Designing a minibinder for pyridoxamine 5'-phosphate oxidase

A tryptophan on a loop is the landmark of this site, with short strands nearby and helices bearing both oily and charged side chains. It belongs to our target, pyridoxamine 5'-phosphate oxidase from Actinomycetes. Every structure and binding effect you will meet here was predicted by computation, and none was measured.

The target sequence: MREREKFLAEPRIATLAVRREGDAGPFTVPIWYHYEPGGDPWIVTYQKSRKSRLIELAGRFTLMVERVEPTLRHVSVEGPAEREDATWEQLRGIATRYMGEEGGRRFVEENWSSPEGQVLYRLRPERWVGQDVGALPGMRVAR

The starting binder, 66 residues long: MDIKDFIQSIEDEEERSKAYSRGGRFFIDGNDDAPKEILILKSGNKVLTIIYDYIAALLTITITDQ

Predicted starting complex, target first:
Amino acid sequence: MREREKFLAEPRIATLAVRREGDAGPFTVPIWYHYEPGGDPWIVTYQKSRKSRLIELAGRFTLMVERVEPTLRHVSVEGPAEREDATWEQLRGIATRYMGEEGGRRFVEENWSSPEGQVLYRLRPERWVGQDVGALPGMRVAR
Amino acid sequence: MDIKDFIQSIEDEEERSKAYSRGGRFFIDGNDDAPKEILILKSGNKVLTIIYDYIAALLTITITDQ
Repeated sequence: MREREKFLAEPRIATLAVRREGDAGPFTVPIWYHYEPGGDPWIVTYQKSRKSRLIELAGRFTLMVERVEPTLRHVSVEGPAEREDATWEQLRGIATRYMGEEGGRRFVEENWSSPEGQVLYRLRPERWVGQDVGALPGMRVAR
Repeated sequence: MDIKDFIQSIEDEEERSKAYSRGGRFFIDGNDDAPKEILILKSGNKVLTIIYDYIAALLTITITDQ
């Protein structure tokens, strides 16, 4: 298992990045994601959200995760998006991944009377970028 | 302290349940049409503030005392 996959396997807050229309810079938002090493990461969002519209138009997106302790590290993965209808099991699964079994259960009970309107975007990995400065013991880069 | 641990520290069950809901929606289906989005959660004398600035592309998570 590659180090970048191990890093992405932890439930980190990702930055989603996707191309905007026109000549603007990319659109970015924080987001939760699902990932298991060897597979494809995926996100869930409301089908009428700005992120959904932009992913549909661009046909691809990037997820970047990072940490600053114990080492300064980041990983990004980018590739084509494949759209699916989200299921209750998938919504519960991503919530449980980040909030634990109790938090995931409460999230589903409090928020969604139906998975109606939720869409899943599966990212097929084509490009990975990453660095781990803390792989050098004791080093800390200021600036 | 991560967001889950902060939410778990909320003693009132109804408020804790609402905090799970608001936290999850922020990171699954946040209001991405606004210039920024803010989530504020309280536990005792502590306040968890999460800000995402869509213009600066900056996520800030802080815990402060009231």

The starting binder could not be placed reliably on the target. Each trial mutated the best design so far, which we will call the template.

Trial 1. We began with R25Q in the binder's second helix and P35D in a loop; without a settled pose, neither old residue had contacts to describe. The pair seemed to help predicted binding greatly and became the template. Gln25 lay against the target's Asn111 and hydrogen-bonded to it, while Asp35 found no lasting partner. An amide suits another amide, but we cannot divide the credit between the mutations.

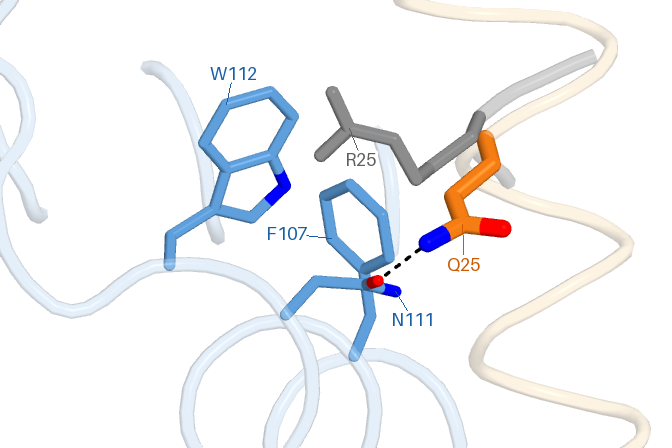
R25Q near the target's Phe107, Asn111 and Trp112, with the old side chain gray, the new one orange and target residues blue. These views use one predicted model apiece and draw its polar contacts as dashes; some don't hold up in repeat predictions, and the text doesn't count them.

Trial 2. D33N changed a binder loop aspartate that formed a salt bridge with the target's Arg50. We saw looser predicted binding and kept the template. Asn33 hydrogen-bonded to the backbone of the target's Lys48 instead. Binder Tyr20 also lost its hydrogen bond to the target's Glu102, and binder Asp29 its packing on Tyr46. Giving up the salt bridge probably mattered in this pose.

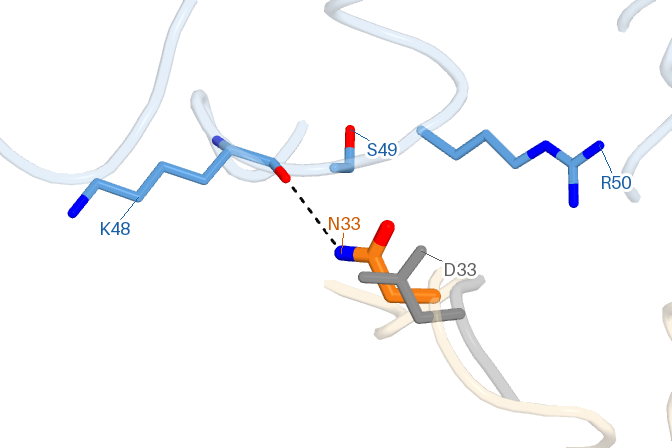
D33N beside the target's Lys48, Ser49 and Arg50.

Trial 3. D29F replaced a second-helix aspartate that rested on the target's Tyr46 and hydrogen-bonded to its backbone and to Gln118. The variant showed a large gain in predicted affinity and became the template. Phe29 nestled among the target's Thr45, Tyr46, Leu91, Phe107 and Gln118, its backbone bonding to Thr45 and Lys51. A ring presumably filled this largely hydrophobic pocket better than a small charged group, outweighing a lost hydrogen bond from binder Ser17 to the target's Glu110.

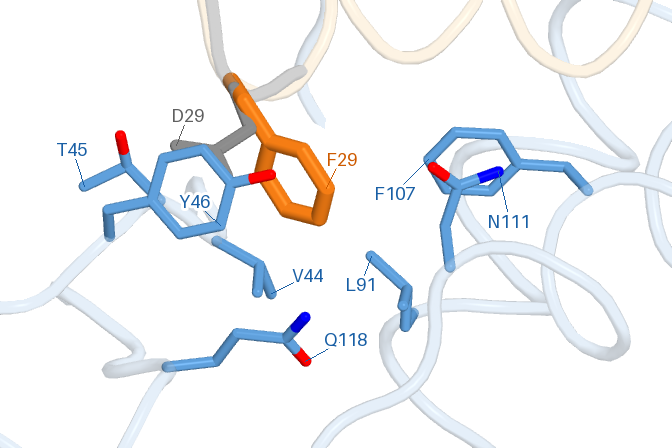
D29F among the target's Val44, Thr45, Tyr46, Leu91, Phe107, Asn111 and Gln118.

Trial 4. L58K altered a leucine on the binder's third strand that had no persistent contact with the target. It produced essentially no net change in predicted binding, so the template stayed. The lysine made no steady contact either, suggesting that this position lay outside the interface.

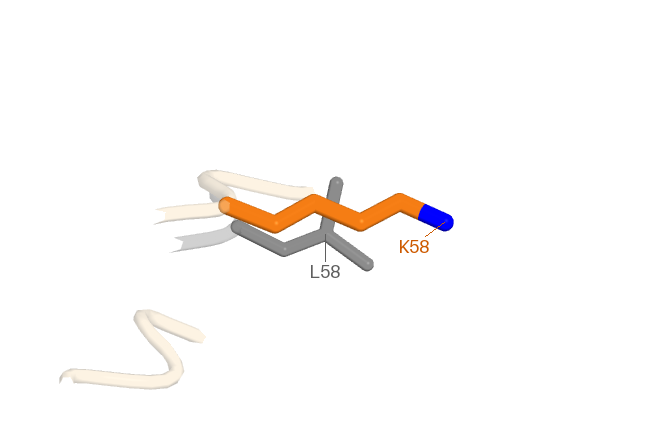
L58K, with no target residue near enough to draw.

Trial 5. I28L swapped isomers in the second helix, where the isoleucine pressed against the target's Trp32, Ile94, Ala95 and Phe107. It left the modelled binder far less sticky and was dropped. Leu28 lost Ala95 and gained a backbone hydrogen bond to Thr45, while neighboring Phe29 lost its backbone bonds to Thr45 and Lys51. Binder Leu59 newly touched the target's Ile13. Notice that only the branching changed, apparently enough to disturb the seating of the next residue.

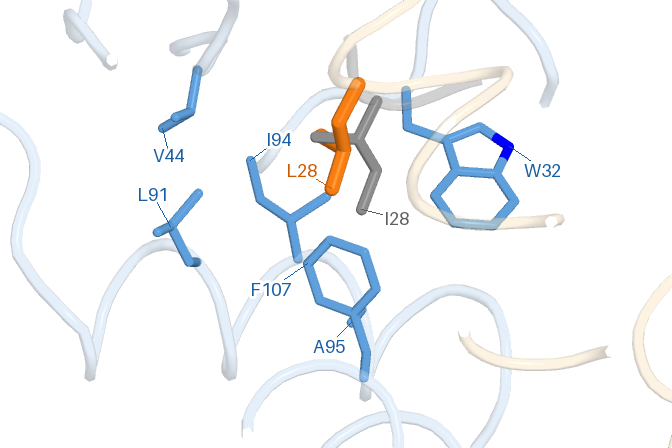
I28L among the target's Trp32, Val44, Leu91, Ile94, Ala95 and Phe107.

Trial 6. Y20S shortened a second-helix tyrosine that lay across the target's Met99, Glu102, Gly103 and Arg106 and hydrogen-bonded to Glu102. Following this mutation, the complex was predicted to be far less stable, and we kept the template. No reliable pose remained. Serine has a hydroxyl too, but probably could neither cover that surface nor reach the glutamate.

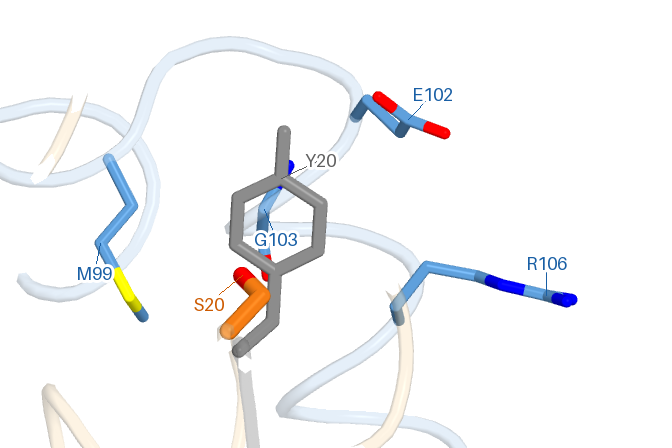
Y20S laid onto the earlier pose, by the target's Met99, Glu102, Gly103 and Arg106.

Trial 7. Next came I7R and D33E. Ile7, in the binder's first helix, grazed the target's Met99, and loop residue Asp33 now paired with the target's Arg53. Together they seemed to hurt predicted binding badly and were discarded. The binder could no longer be placed with confidence. A new charge might have upset its own core, or the longer acid its loop; this trial could not tell us.

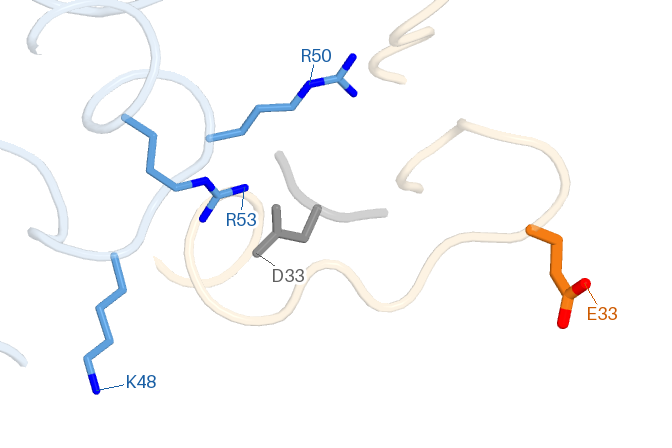
D33E laid onto the earlier pose, near the target's Lys48, Arg50 and Arg53.

Trial 8. E13Y replaced a second-helix glutamate that made a salt bridge with the target's Arg106. When we introduced it, predicted binding was much looser, and the template stood. The pose became uncertain. Tyrosine can stack on arginine, but it lacks the negative charge that likely held this end of the helix.

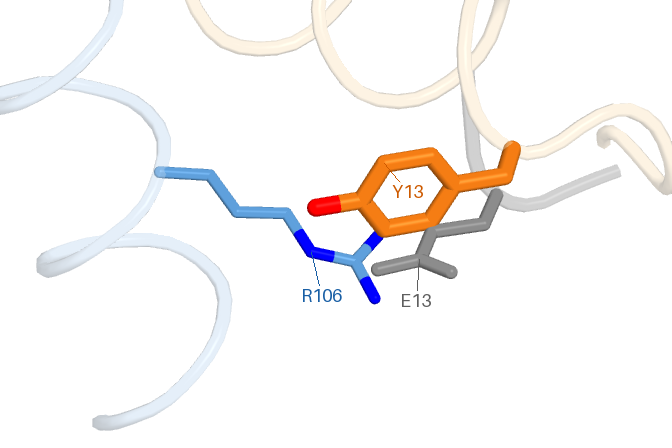
E13Y beside the target's Arg106.

Trial 9. Y20Q and F27M changed the second helix's aromatics at those positions. Tyr20 covered the target's helix from Met99 to Arg106; Phe27 leaned on the target's Ile13 and Trp32 and shared a backbone-to-backbone hydrogen bond with the latter. This variant showed a large loss in predicted affinity and was set aside. It had no dependable pose. Flexible chains may be poor substitutes for flat rings, though either mutation could have been responsible.

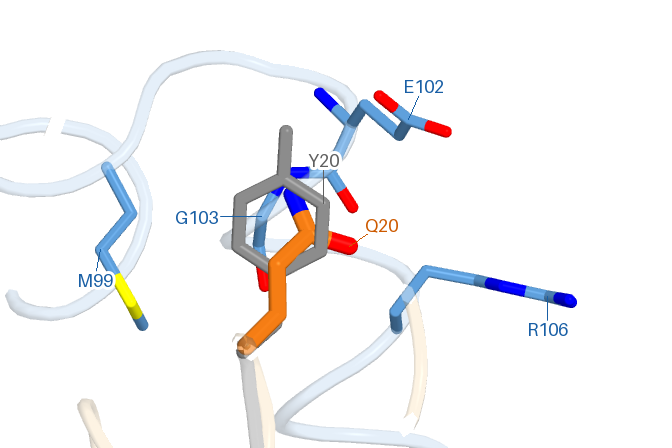
Y20Q laid onto the earlier pose, by the target's Met99, Glu102, Gly103 and Arg106.

Trial 10. K4F changed a first-helix lysine resting on the target's Tyr98 and Met99, and F27Y added a hydroxyl to the binder's ring against the target's Ile13 and Trp32. They produced a large loss in predicted binding and were not kept. Again no clear pose emerged. The hydroxyl may have been unwelcome on that oily patch, but K4F could equally have done the damage.

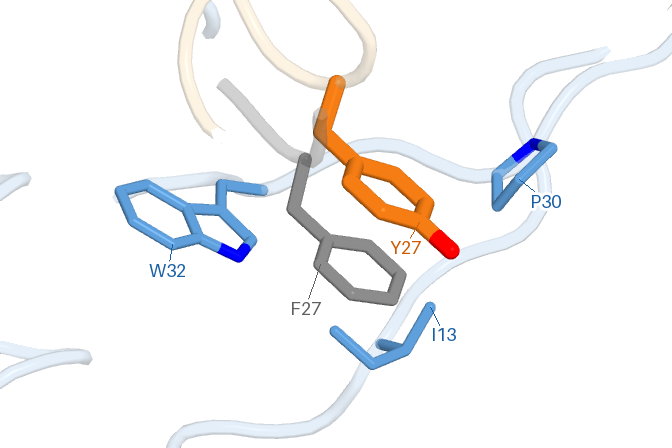
F27Y near the target's Ile13, Pro30 and Trp32.

Trial 11. G23A added a methyl group in the second helix, where glycine only brushed the target's Trp32. It made the modelled binder stickier and gave us a new template. Ala23 lightly touched both Trp32 and Met99. Such faint contacts explain little; alanine's stronger preference for helices may have steadied this segment.

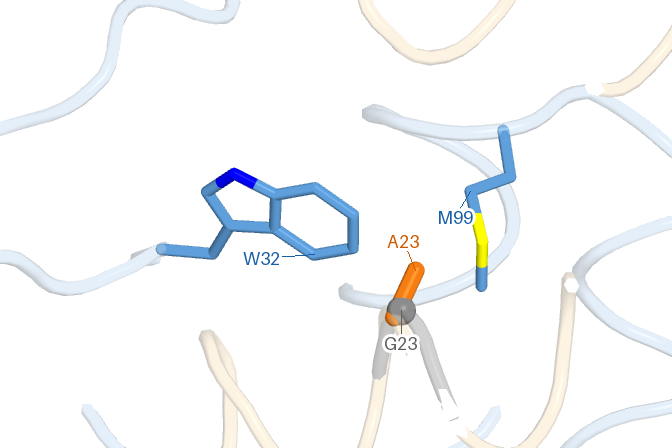
G23A near the target's Trp32 and Met99.

Trial 12. S21N came with D33N. Ser21, in the second helix, lay on the target's Glu110 and hydrogen-bonded to Asn111, while Asp33 by now only skimmed the target's Lys48, Ser49 and Arg50. The complex was predicted to be about equally stable, so the template remained. Asn21 kept serine's contacts, and Asn33 bonded to the backbone of Lys48 and, through its own backbone, to Arg50. Binder Phe29 gained contact with Asn111, and binder Asp32 a backbone bond to Arg50. Unlike in trial 2, there was no salt bridge to lose, which may explain the tolerance, although S21N could have masked a cost.

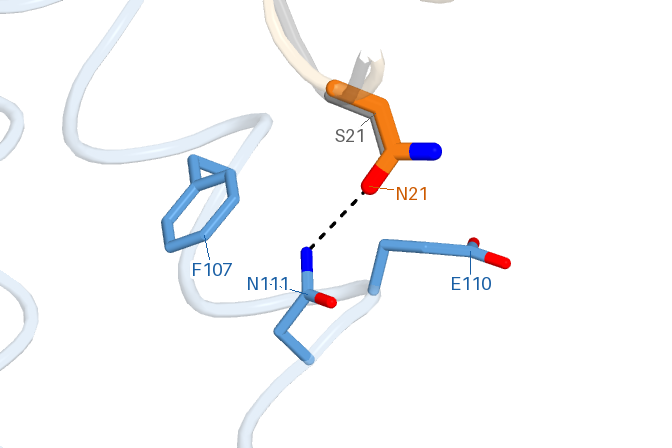
S21N by the target's Phe107, Glu110 and Asn111.

Trial 13. A23V enlarged the binder residue brushing the target's Trp32 and Met99, while F29A removed the ring lodged among Val44, Thr45, Tyr46, Leu91, Phe107 and Gln118. The combination seemed to hurt predicted binding severely and was dropped. Val23 packed against Trp32 and Met99, but Ala29 kept only Tyr46 and the backbone bond to Lys51. Elsewhere, binder Arg16 lost its packing on Glu102, while binder Ser17 and Asp32 gained contacts with Glu110 and Lys51, respectively. The emptied pocket was the likelier cause, though valine was never tested alone.

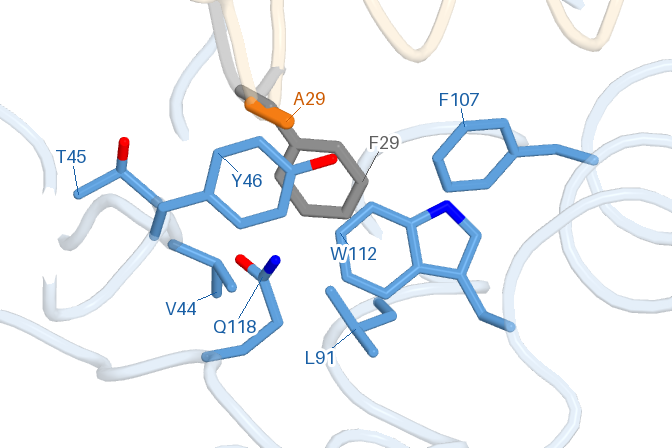
F29A among the target's Val44, Thr45, Tyr46, Leu91, Phe107, Trp112 and Gln118.

Trial 14. E13R and R16G altered the second helix, where Glu13 formed a salt bridge with the target's Arg106, and Arg16 with the target's Glu102. We saw far looser predicted binding and retained the template. The binder had no trustworthy placement. Arg13 would face a like charge, and Gly16 would both forfeit a salt bridge and loosen the helix, so either could be to blame.

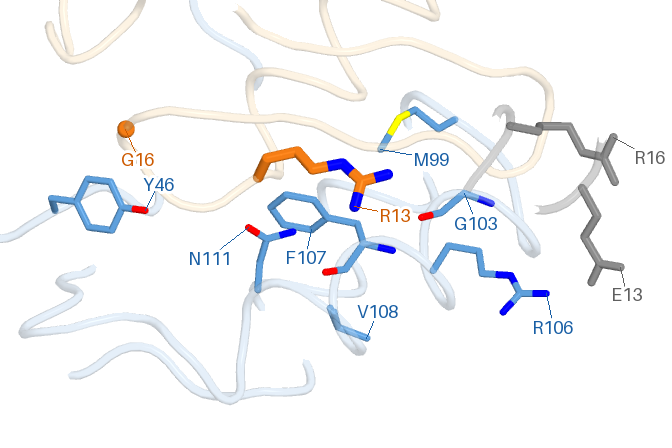
E13R and R16G laid onto the earlier pose, with the target's Tyr46, Met99, Gly103, Arg106, Phe107 and Asn111.

Trial 15. F27I changed only the binder's ring against the target's Ile13 and Trp32. The variant showed a large loss in predicted affinity and was not adopted. Ile27 kept its packing and backbone bond with Trp32 but traded Ile13 for Ile31. Binder residues Gly30, Asp32 and Asp33 gained backbone bonds to the target's Lys51 or Arg50, yet binder Tyr52 lost a hydrogen bond to the target's Thr28, and binder Tyr54 came off the target's Phe27. Hydrophobicity alone was apparently insufficient; the ring's shape may have helped position those tyrosines.

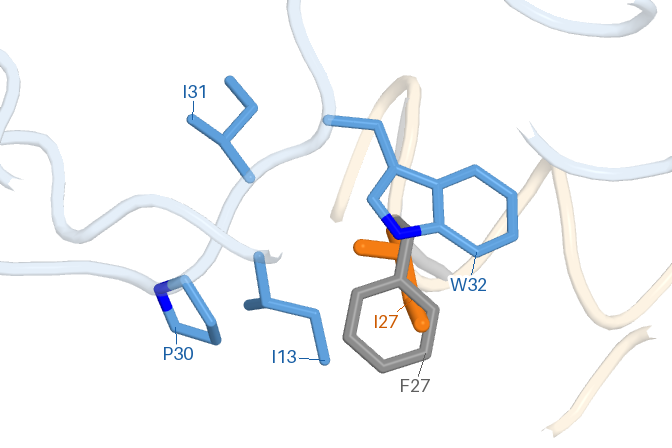
F27I by the target's Ile13, Pro30, Ile31 and Trp32.

Trial 16. Y20R replaced the binder tyrosine that covered the target's Met99, Glu102, Gly103 and Arg106. It produced a large loss in predicted binding, and the template stood. Arg20 still touched Met99 and Gly103, but lost Glu102 and brought its positive charge close to Arg106. Binder Arg16 also let go of Glu102, and Ser21 of Glu110; new contacts from binder Ser17, Ile28 and Asp32 did not compensate. Repulsion probably added to the cost of losing the ring, which the serine and glutamine variants also lacked.

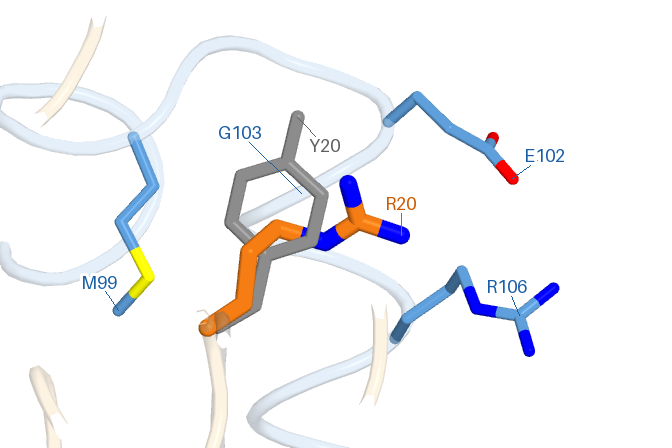
Y20R by the target's Met99, Glu102, Gly103 and Arg106.

The best design overall came from trial 11 and carried G23A, R25Q, D29F and P35D. Its predicted binding was far better than the start's, with a confidently modelled interface.

The final sequence: MDIKDFIQSIEDEEERSKAYSRAGQFFIFGNDDADKEILILKSGNKVLTIIYDYIAALLTITITDQ

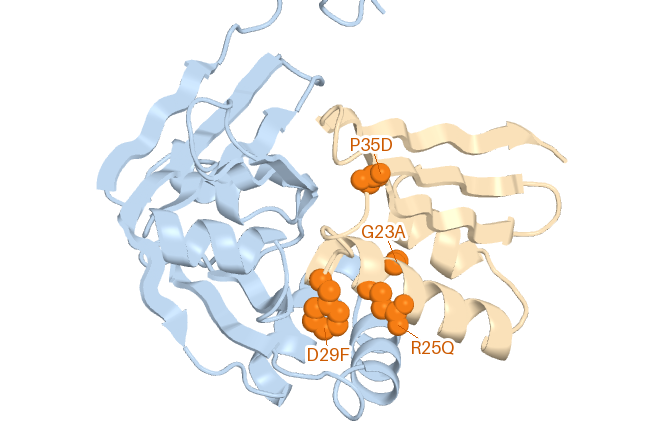
The final complex, with the target pale blue, the binder pale orange and side chains that differ from the start as orange spheres.

So what does this target want? The predictions favor a hydrophobic core on the binder's second helix: phenylalanine at 27 against the target's Ile13 and Trp32, isoleucine at 28 against Trp32, Ile94, Ala95 and Phe107, and phenylalanine at 29 in the pocket by Tyr46 and Leu91. Earlier in that helix, they favor alanine over glycine at 23, tyrosine at 20 across Met99 to Arg106, and an acid at 13 facing Arg106.

Other preferences are less firmly established: a base at 16 for the target's Glu102, and neutral polar side chains at 21 and 25 for Asn111. Binder Asp32 paired with the target's Lys51, and binder Tyr52, Tyr54 and Leu59 lay along target residues 27 to 30, but these were never mutated. The predictions argue against removing the key rings, placing positive charge beside Arg106, and assuming that one hydrophobic shape can stand in for another.